The target was the ATP synthase epsilon chain of Synechococcus sp.: MTLMVRVITPDRTVWDAPSEEVILPATSGQLGILTGHAPLLTAIGNGVMRVKADGKWLAIAVMGGFAEVENNEVTVLVNRAERGEKVDKAAAQALLDEASKVLNTSSDKQERLQAKLDQQRARALIQAAEMGSKTGS

The starting design was a 64-residue minibinder: SLLEMMYQAFKKQYRRDPKDGIAIFREIMRLQAEYGGWTEADIEKMLAEFEKRAKVDIAAEDNQ

Predicted complex (target, then binder):
């Protein structure tokens, strides 16, 4: 029994493969999807989704959007996504450091908002990269 | 585009349960507002436009 899982950004399809299970970072909390799940539409927050494929858990960083479940198909439509194994961890850490610096030094409202978004993105990227390296555990 | 994909998902959910469709997509649009700088008034306007479009599109589809 398999789900068909697709993760899409405006630019590209980031993931498109059969899966045994998906764990989504829904705004209400983590949400697990197995085959036979009832139709569902949910908002997706900034975080890490997990996909179990070929007995292995894979991680995908996602930035804001939604997911639709129907007929054993899971479609995740988000603003940004990256597979954990493809994350440049050094670049993500640099993004996190710069965002933190702005949040510690700036009083400008728009700078702080952008830095918070960058911080959330960097954290999701780093977490996805770390989860990807722990395959099978 | 993401907005068009969002509309197509909205229409599908609206067809099943209009009230739930609107509620869920308000939440989704609030998340998108972080990226676009949208106000709550902008979100309500976009939801109204989605609903108006969906009513027309669903009626056209039901007549085929």
């Amino acid at each position: 029994m398999t789900l068909m899982v697709r993760v899409i950004t405006p630019d590209r399809t980031v993931w498109d493969a059969p899966s045994e299970e998906v764990i989504l970072p829904a705004t209400s909390g983590q949400l697990g999807i197995l085959t036979g799940h009832a139709p569902l539409l949910t908002a997706i927050g900034n975080g890490v989704m997990r996909v179990k494929a070929d007995g292995k858990w894979l991680a995908i960083a996602v930035m804001g959007g939604f997911a639709e479940v129907e007929n054993n198909e899971v479609t995740v439509l988000v603003n940004r996504a990256e597979r954990g194994e493809k994350v440049d961890k050094a670049a993500a850490q640099a993004l996190l450091d710069e965002a933190s610096k702005v949040l510690n030094t700036s009083s400008d409202k728009q700078e702080r908002l952008q830095a918070k978004l960058d911080q959330q993105r960097a954290r999701a990227l780093i977490q996805a990269a770390e989860m990807g390296s722990k395959t099978g555990s | 585009s993401l907005l068009e994909m969002m509309y197509q998902a909205f229409k599908k959910q609206y067809r099943r349960d209009p009230k739930d469709g609107i509620a869920i997509f308000r939440e989704i649009m609030r998340l998108q507002a972080e990226y676009g700088g949208w106000t709550e008034a902008d979100i309500e306007k976009m939801l109204a436009e989605f609903e108006k479009r969906a009513k027309v599109d669903i009626a056209a589809e039901d007549n085929q």

The site lay mostly on the target's β-strands, and two binder helices covered it. On the first helix, Leu2 and Met5 met a nonpolar patch formed by target Ile8, Pro10 and Leu77, Met6 and Ala9 rested on target Phe66, and Lys12 and Arg16 made salt bridges in the acidic patch of target Glu68 and Glu70. On the second, Ile24, Phe25 and Ile28 covered target Leu41, Ala43 and Phe66, while Glu27, Gln32 and Tyr35 supplied hydrogen bonds. All structures and binding effects described here, however plausible, were computed rather than measured.

## Trial 1: positions 25, 27 and 34

With Phe25Arg + Glu27Pro + Glu34Arg, predicted affinity fell, and the start remained the working design. Phe25 had lain against target Leu41, Glu27 had hydrogen-bonded to target Thr27, and Glu34 had touched target Leu117. The variant could not be placed reliably, so its contacts were unknown. A charge beside a leucine and a proline within a helix were both plausible liabilities.

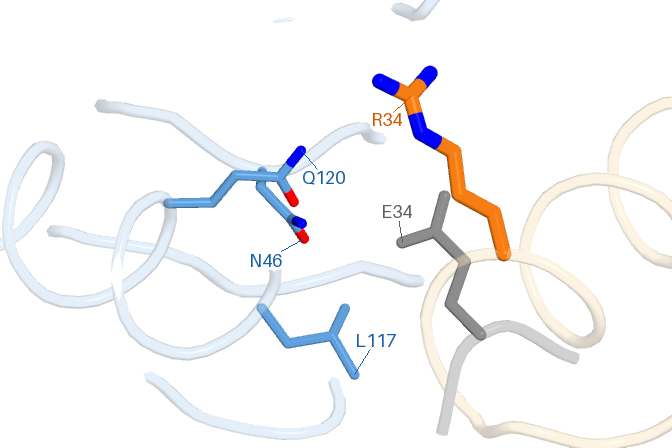
Glu34Arg, with the variant laid onto the earlier design's pose, shows the old side chain in gray, the new in orange, and target Asn46, Leu117 and Gln120 in blue. These views use one predicted model apiece and draw its polar contacts as dashes; the description keeps to bonds found in a majority of the models.

## Trial 2: position 2

The Leu2Phe variant was predicted to bind more tightly and became the working design. Leucine had reached target Pro10 and Leu77; phenylalanine kept both and added Ile8, Thr9 and Val78. The broad ring probably covered more of this largely nonpolar patch, shielding it from water.

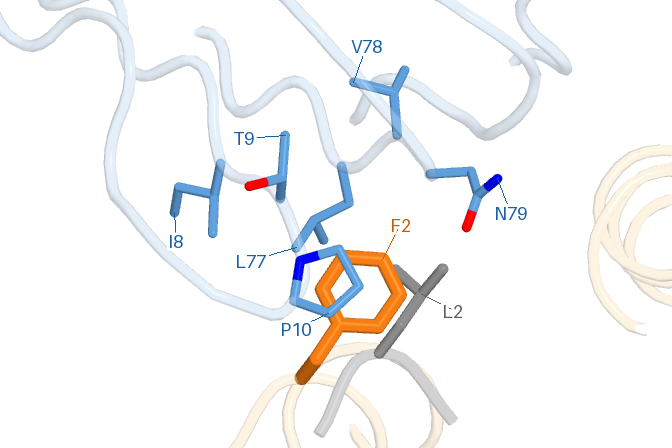
Leu2Phe is shown with target Ile8, Thr9, Pro10, Leu77, Val78 and Asn79.

## Trial 3: positions 2, 25 and 34

Phe2Tyr + Phe25Tyr + Glu34Phe was strongly disfavored by the calculation and was dropped. No dependable pose emerged. Both phenylalanines had occupied nonpolar surroundings, Phe25 against target Leu41 and Phe66, where an added hydroxyl might have shed water without finding a partner. That possible cost could not be separated from the effect of a new ring at position 34.

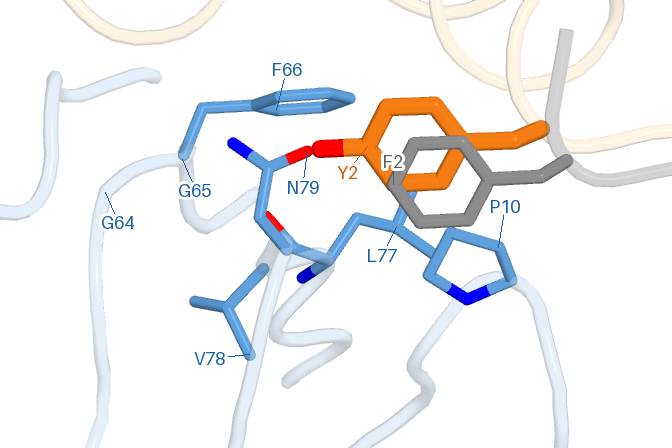
Phe2Tyr is shown with target residues including Pro10, Phe66, Leu77 and Val78.

## Trial 4: positions 2, 28 and 34

Predicted affinity fell sharply with Phe2Leu + Ile28Met + Glu34Phe, and the working design stood. The variant's position on the target was uncertain. It gave up the ring gained in trial 2, and the longer methionine may have fitted poorly where Ile28 had met target Ala43 and Phe66. Glu34Phe again accompanied a large loss, without being tested alone.

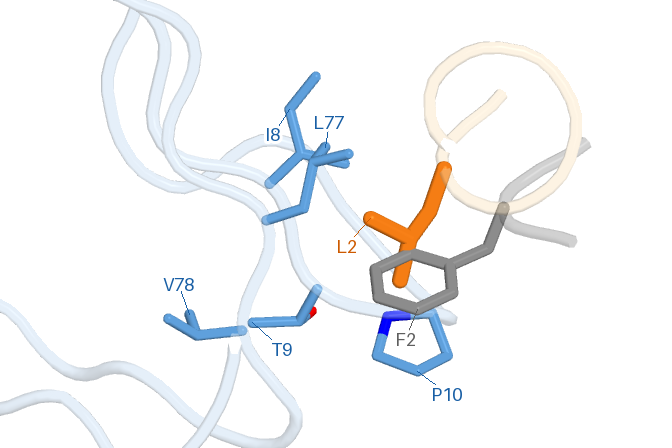
Phe2Leu appears beside target Ile8, Thr9, Pro10, Leu77 and Val78.

## Trial 5: positions 9, 16 and 34

Ala9Glu + Arg16Leu + Glu34Ser underperformed in silico and was not kept. Glu9 retained alanine's contact with target Phe66 and also reached Leu41 and Glu68, but this brought two negative charges together, and repulsion may have outweighed the added packing. Leu16 lost arginine's faint contact with target Pro39, Ser34 only grazed target Leu117, and binder Gln32 lost its hydrogen bond to the backbone of target Gly64.

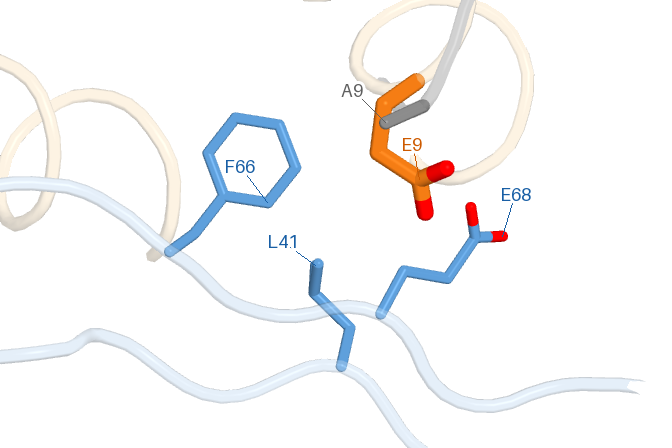
Ala9Glu is drawn with target Leu41, Phe66 and Glu68.

## Trial 6: position 2

Phe2Ile weakened the modelled interaction, so phenylalanine stayed. Isoleucine touched only target Pro10 and Leu77, as leucine had, giving up Ile8, Thr9 and Val78. This supported the inference that the ring's advantage came from its reach, since all three side chains are hydrophobic.

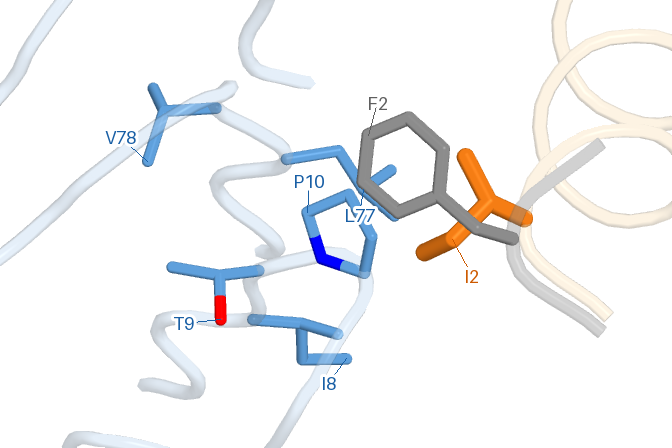
Phe2Ile is shown with target Ile8, Thr9, Pro10, Leu77 and Val78.

## Trial 7: positions 25, 34 and 35

The Phe25Tyr + Glu34Trp + Tyr35Leu variant was predicted to bind far more weakly and was set aside. Tyr35 had hydrogen-bonded to target Asn46 and leaned on Met63 and Asn79, and a leucine side chain cannot make that bond. The hydroxyl at 25 or the bulk at 34 may also have mattered, but there was no trustworthy pose to inspect.

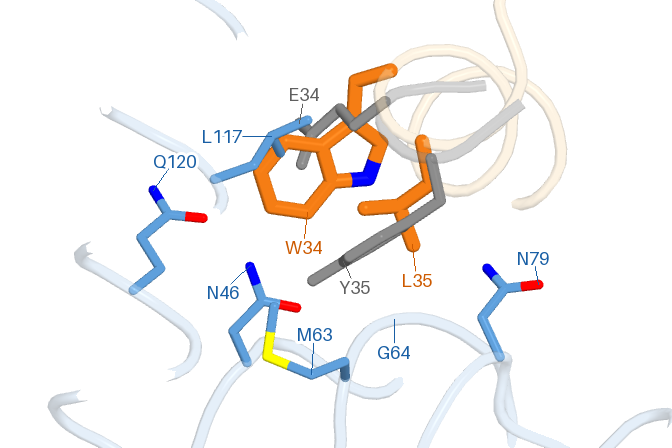
Tyr35Leu + Glu34Trp is shown with target residues including Asn46, Met63, Asn79 and Leu117.

## Trial 8: position 25

Phe25Arg alone caused a large fall in predicted affinity and was rejected. The ring had rested on target Leu41 and Phe66, whereas the arginine variant found no well-defined placement. The likely difficulty was that a strongly hydrated, charged group gains little from a hydrocarbon surface to repay the water it loses.

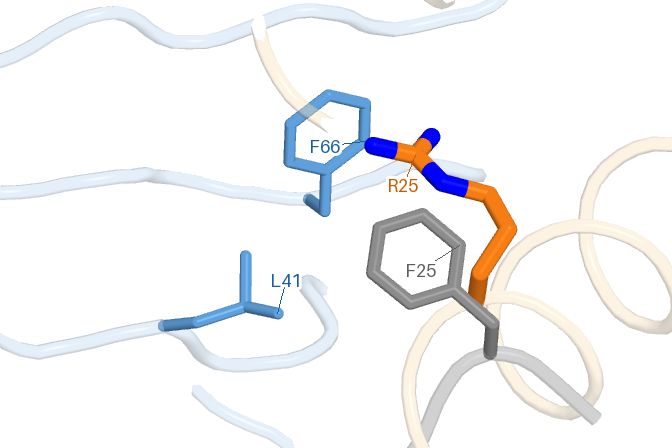
Phe25Arg appears with target Leu41 and Phe66.

## Trial 9: positions 6, 13 and 28

The calculation disfavored Met6Phe + Gln13His + Ile28Met, leaving the working design unchanged. Met6 and Ile28 had both contacted target Phe66, and Gln13 had brushed target Leu41. Reshaping two neighbors of the same ring may have crowded it, although the modelled complex was too uncertain to show this.

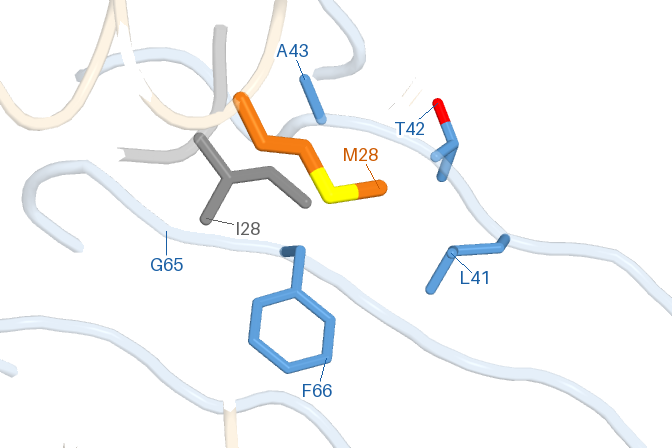
Ile28Met is drawn with target Leu41, Thr42, Ala43, Gly65 and Phe66.

## Trial 10: position 36

Gly36Asn made the modelled interaction much stronger and entered the working design. Glycine had made no lasting contact, while asparagine hydrogen-bonded to target Asn79. Amides pair readily because each can both donate and accept. Binder Ile28 and Gln32 also settled against target Gly65, and Gln32 against target Asn79, though its bond to the target Gly64 backbone was lost. The gain probably reflected both the new bond and the closer fit nearby.

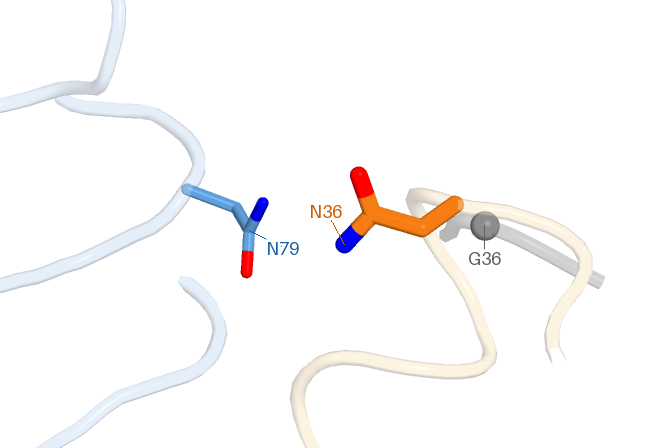
Gly36Asn is shown with target Asn79.

## Trial 11: position 32

Gln32Phe left predicted affinity about the same and was not adopted. The ring kept glutamine's contacts with target Gly65 and Asn79 and added Phe66 and Val78. Meanwhile, binder Phe2 lost target Val78 and binder Ile28 lost target Gly65, so packing may have been redistributed more than increased.

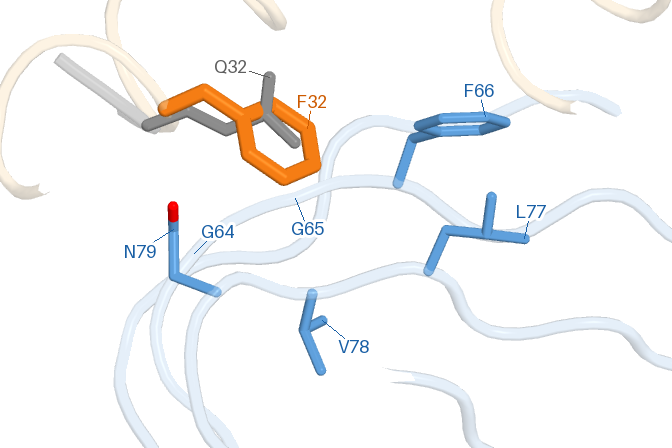
Gln32Phe appears among target Gly64, Gly65, Phe66, Leu77, Val78 and Asn79.

## Trial 12: positions 12, 25 and 32

Lys12Arg + Phe25Met + Gln32Phe outperformed the working design in silico and took its place. Arg12 preserved lysine's salt bridges to target Glu68 and Glu70, Phe32 added contact with target Phe66, and Met25 left that ring and only skimmed target Leu41. Binder Ile28 now reached target Leu41, while binder Tyr35 lost its bond to target Asn46. Because Gln32Phe alone had been neutral, the gain presumably needed at least one companion replacement, but the contacts did not reveal which.

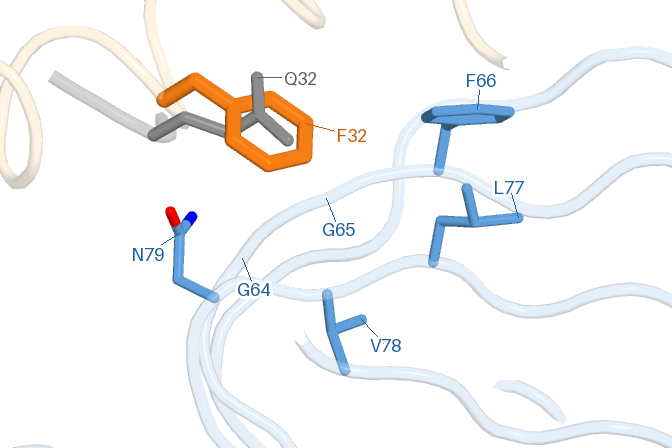
Gln32Phe is drawn with target Gly64, Gly65, Phe66, Leu77, Val78 and Asn79.

## Trial 13: positions 2, 6 and 28

Phe2Tyr + Met6Pro + Ile28Lys greatly weakened the modelled interaction and was discarded. No reliable arrangement of the complex was found. Lysine introduced a charge where Ile28 had covered target Leu41, Ala43 and Phe66, and proline, lacking a backbone NH, may have disturbed the first helix. The hydroxyl at position 2 was a further suspect.

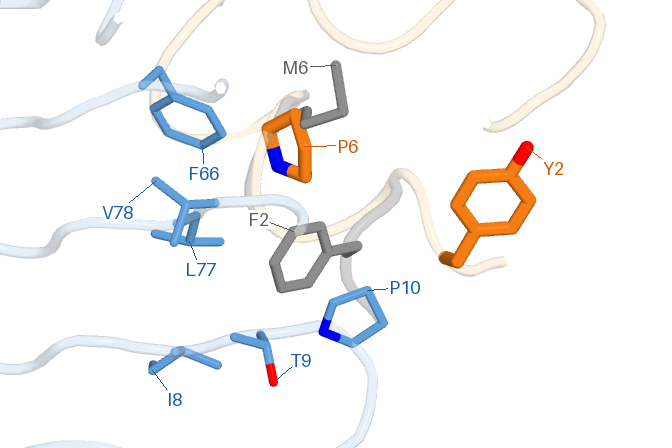
Phe2Tyr + Met6Pro, with the variant laid onto the earlier design's pose, is shown with target residues including Ile8, Pro10, Phe66 and Leu77.

## Trial 14: positions 2, 24 and 28

With Phe2Leu + Ile24Val + Ile28Val, predicted affinity rose, and all three replacements were carried forward. Leu2 retained only target Leu77, Val24 added target Thr42 to Leu41, and Val28 kept target Ala43 and Phe66 but lost Leu41. Binder Phe32 spread onto target Leu77 and Val78, and the backbone of binder Leu31 hydrogen-bonded to target Asn79. The smaller valines may have let the second helix seat differently, with Phe32 covering some of the surface that Phe2 had vacated. The separate contributions remained unresolved.

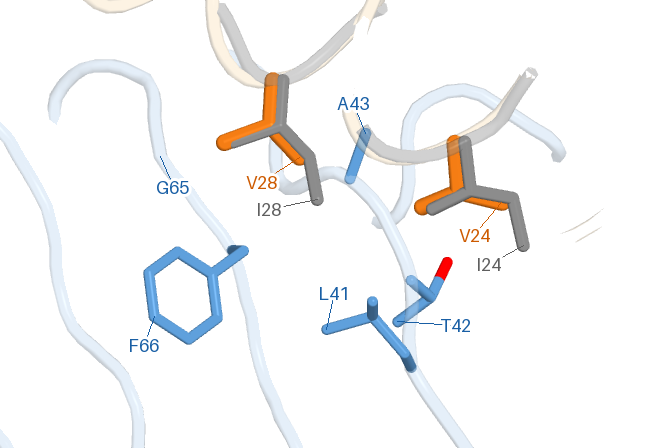
Ile28Val + Ile24Val is shown with target Leu41, Thr42, Ala43, Gly65 and Phe66.

## Trial 15: position 36

The Asn36Gln variant was predicted to bind about as tightly as the working design, which kept asparagine. By this stage Asn36 made only glancing contact with target Asn79, and glutamine made no persistent contact. Apparently little was left to lose, perhaps because the backbone of binder Leu31 now engaged that target residue.

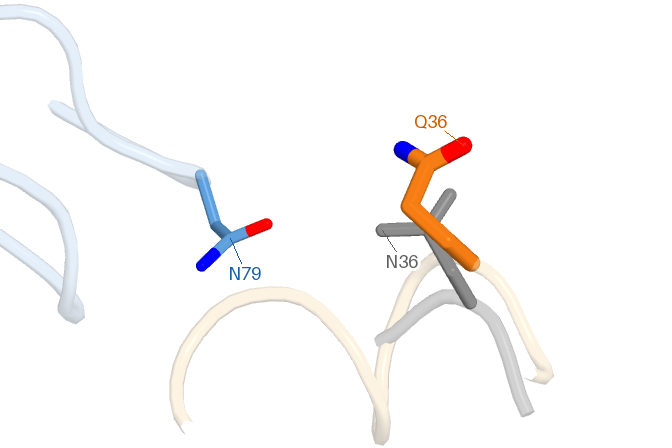
Asn36Gln appears with target Asn79.

## Trial 16: positions 21, 24 and 34

Gly21Ala + Val24Thr + Glu34Pro was neither favored nor disfavored by the calculation and was not retained. Position 21 had no stable target contact before or after. Threonine, close to valine in shape, preserved the packing against target Leu41 and Thr42. Pro34 scarcely reached target Leu117, suggesting that glutamate's contact there had contributed little.

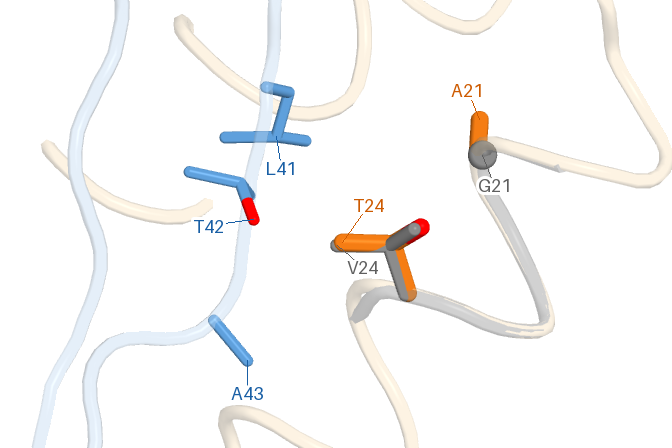
Val24Thr + Gly21Ala is drawn with target Leu41, Thr42 and Ala43.

## The final design

The best design overall came from trial 14 and was predicted to bind far more tightly than the start, from which it differed by Lys12Arg + Ile24Val + Phe25Met + Ile28Val + Gln32Phe + Gly36Asn. Its interface was modelled with confidence.

Its sequence was: SLLEMMYQAFKRQYRRDPKDGIAVMREVMRLFAEYNGWTEADIEKMLAEFEKRAKVDIAAEDNQ

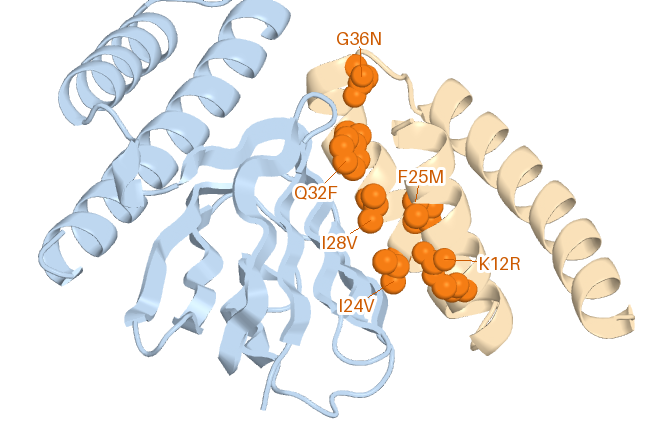
The whole final complex shows the target in pale blue and the binder in pale orange, with side chains that differ from the start as orange spheres.

## What the target wanted

The predictions favored nonpolar cover for target Leu41, Ala43, Phe66 and Leu77. In the best design this came from a small Ala9, compact branched side chains at 24 and 28, Met5, and a ring at 32, although the valines and the ring accompanied gains only in combinations. Position 2 suited a hydrophobic residue: phenylalanine led in single comparisons, but leucine sufficed alongside Phe32 and the valines.

Around this core, the calculations favored a positive residue at 12 facing target Glu68 and Glu70, and a hydrogen-bond partner for target Asn79, supplied first by binder Asn36 and later by the Leu31 backbone. Binder Glu27 kept its bond to target Thr27, and binder Tyr35 lay against target Asn79 and Arg80.

The clearest predicted liability was arginine at 25. Evidence from combined replacements also argued, less firmly, against an acid at 9, lysine or methionine at 28, tyrosine at 2 or 25, large aromatics at 34, and proline at 6 or 27.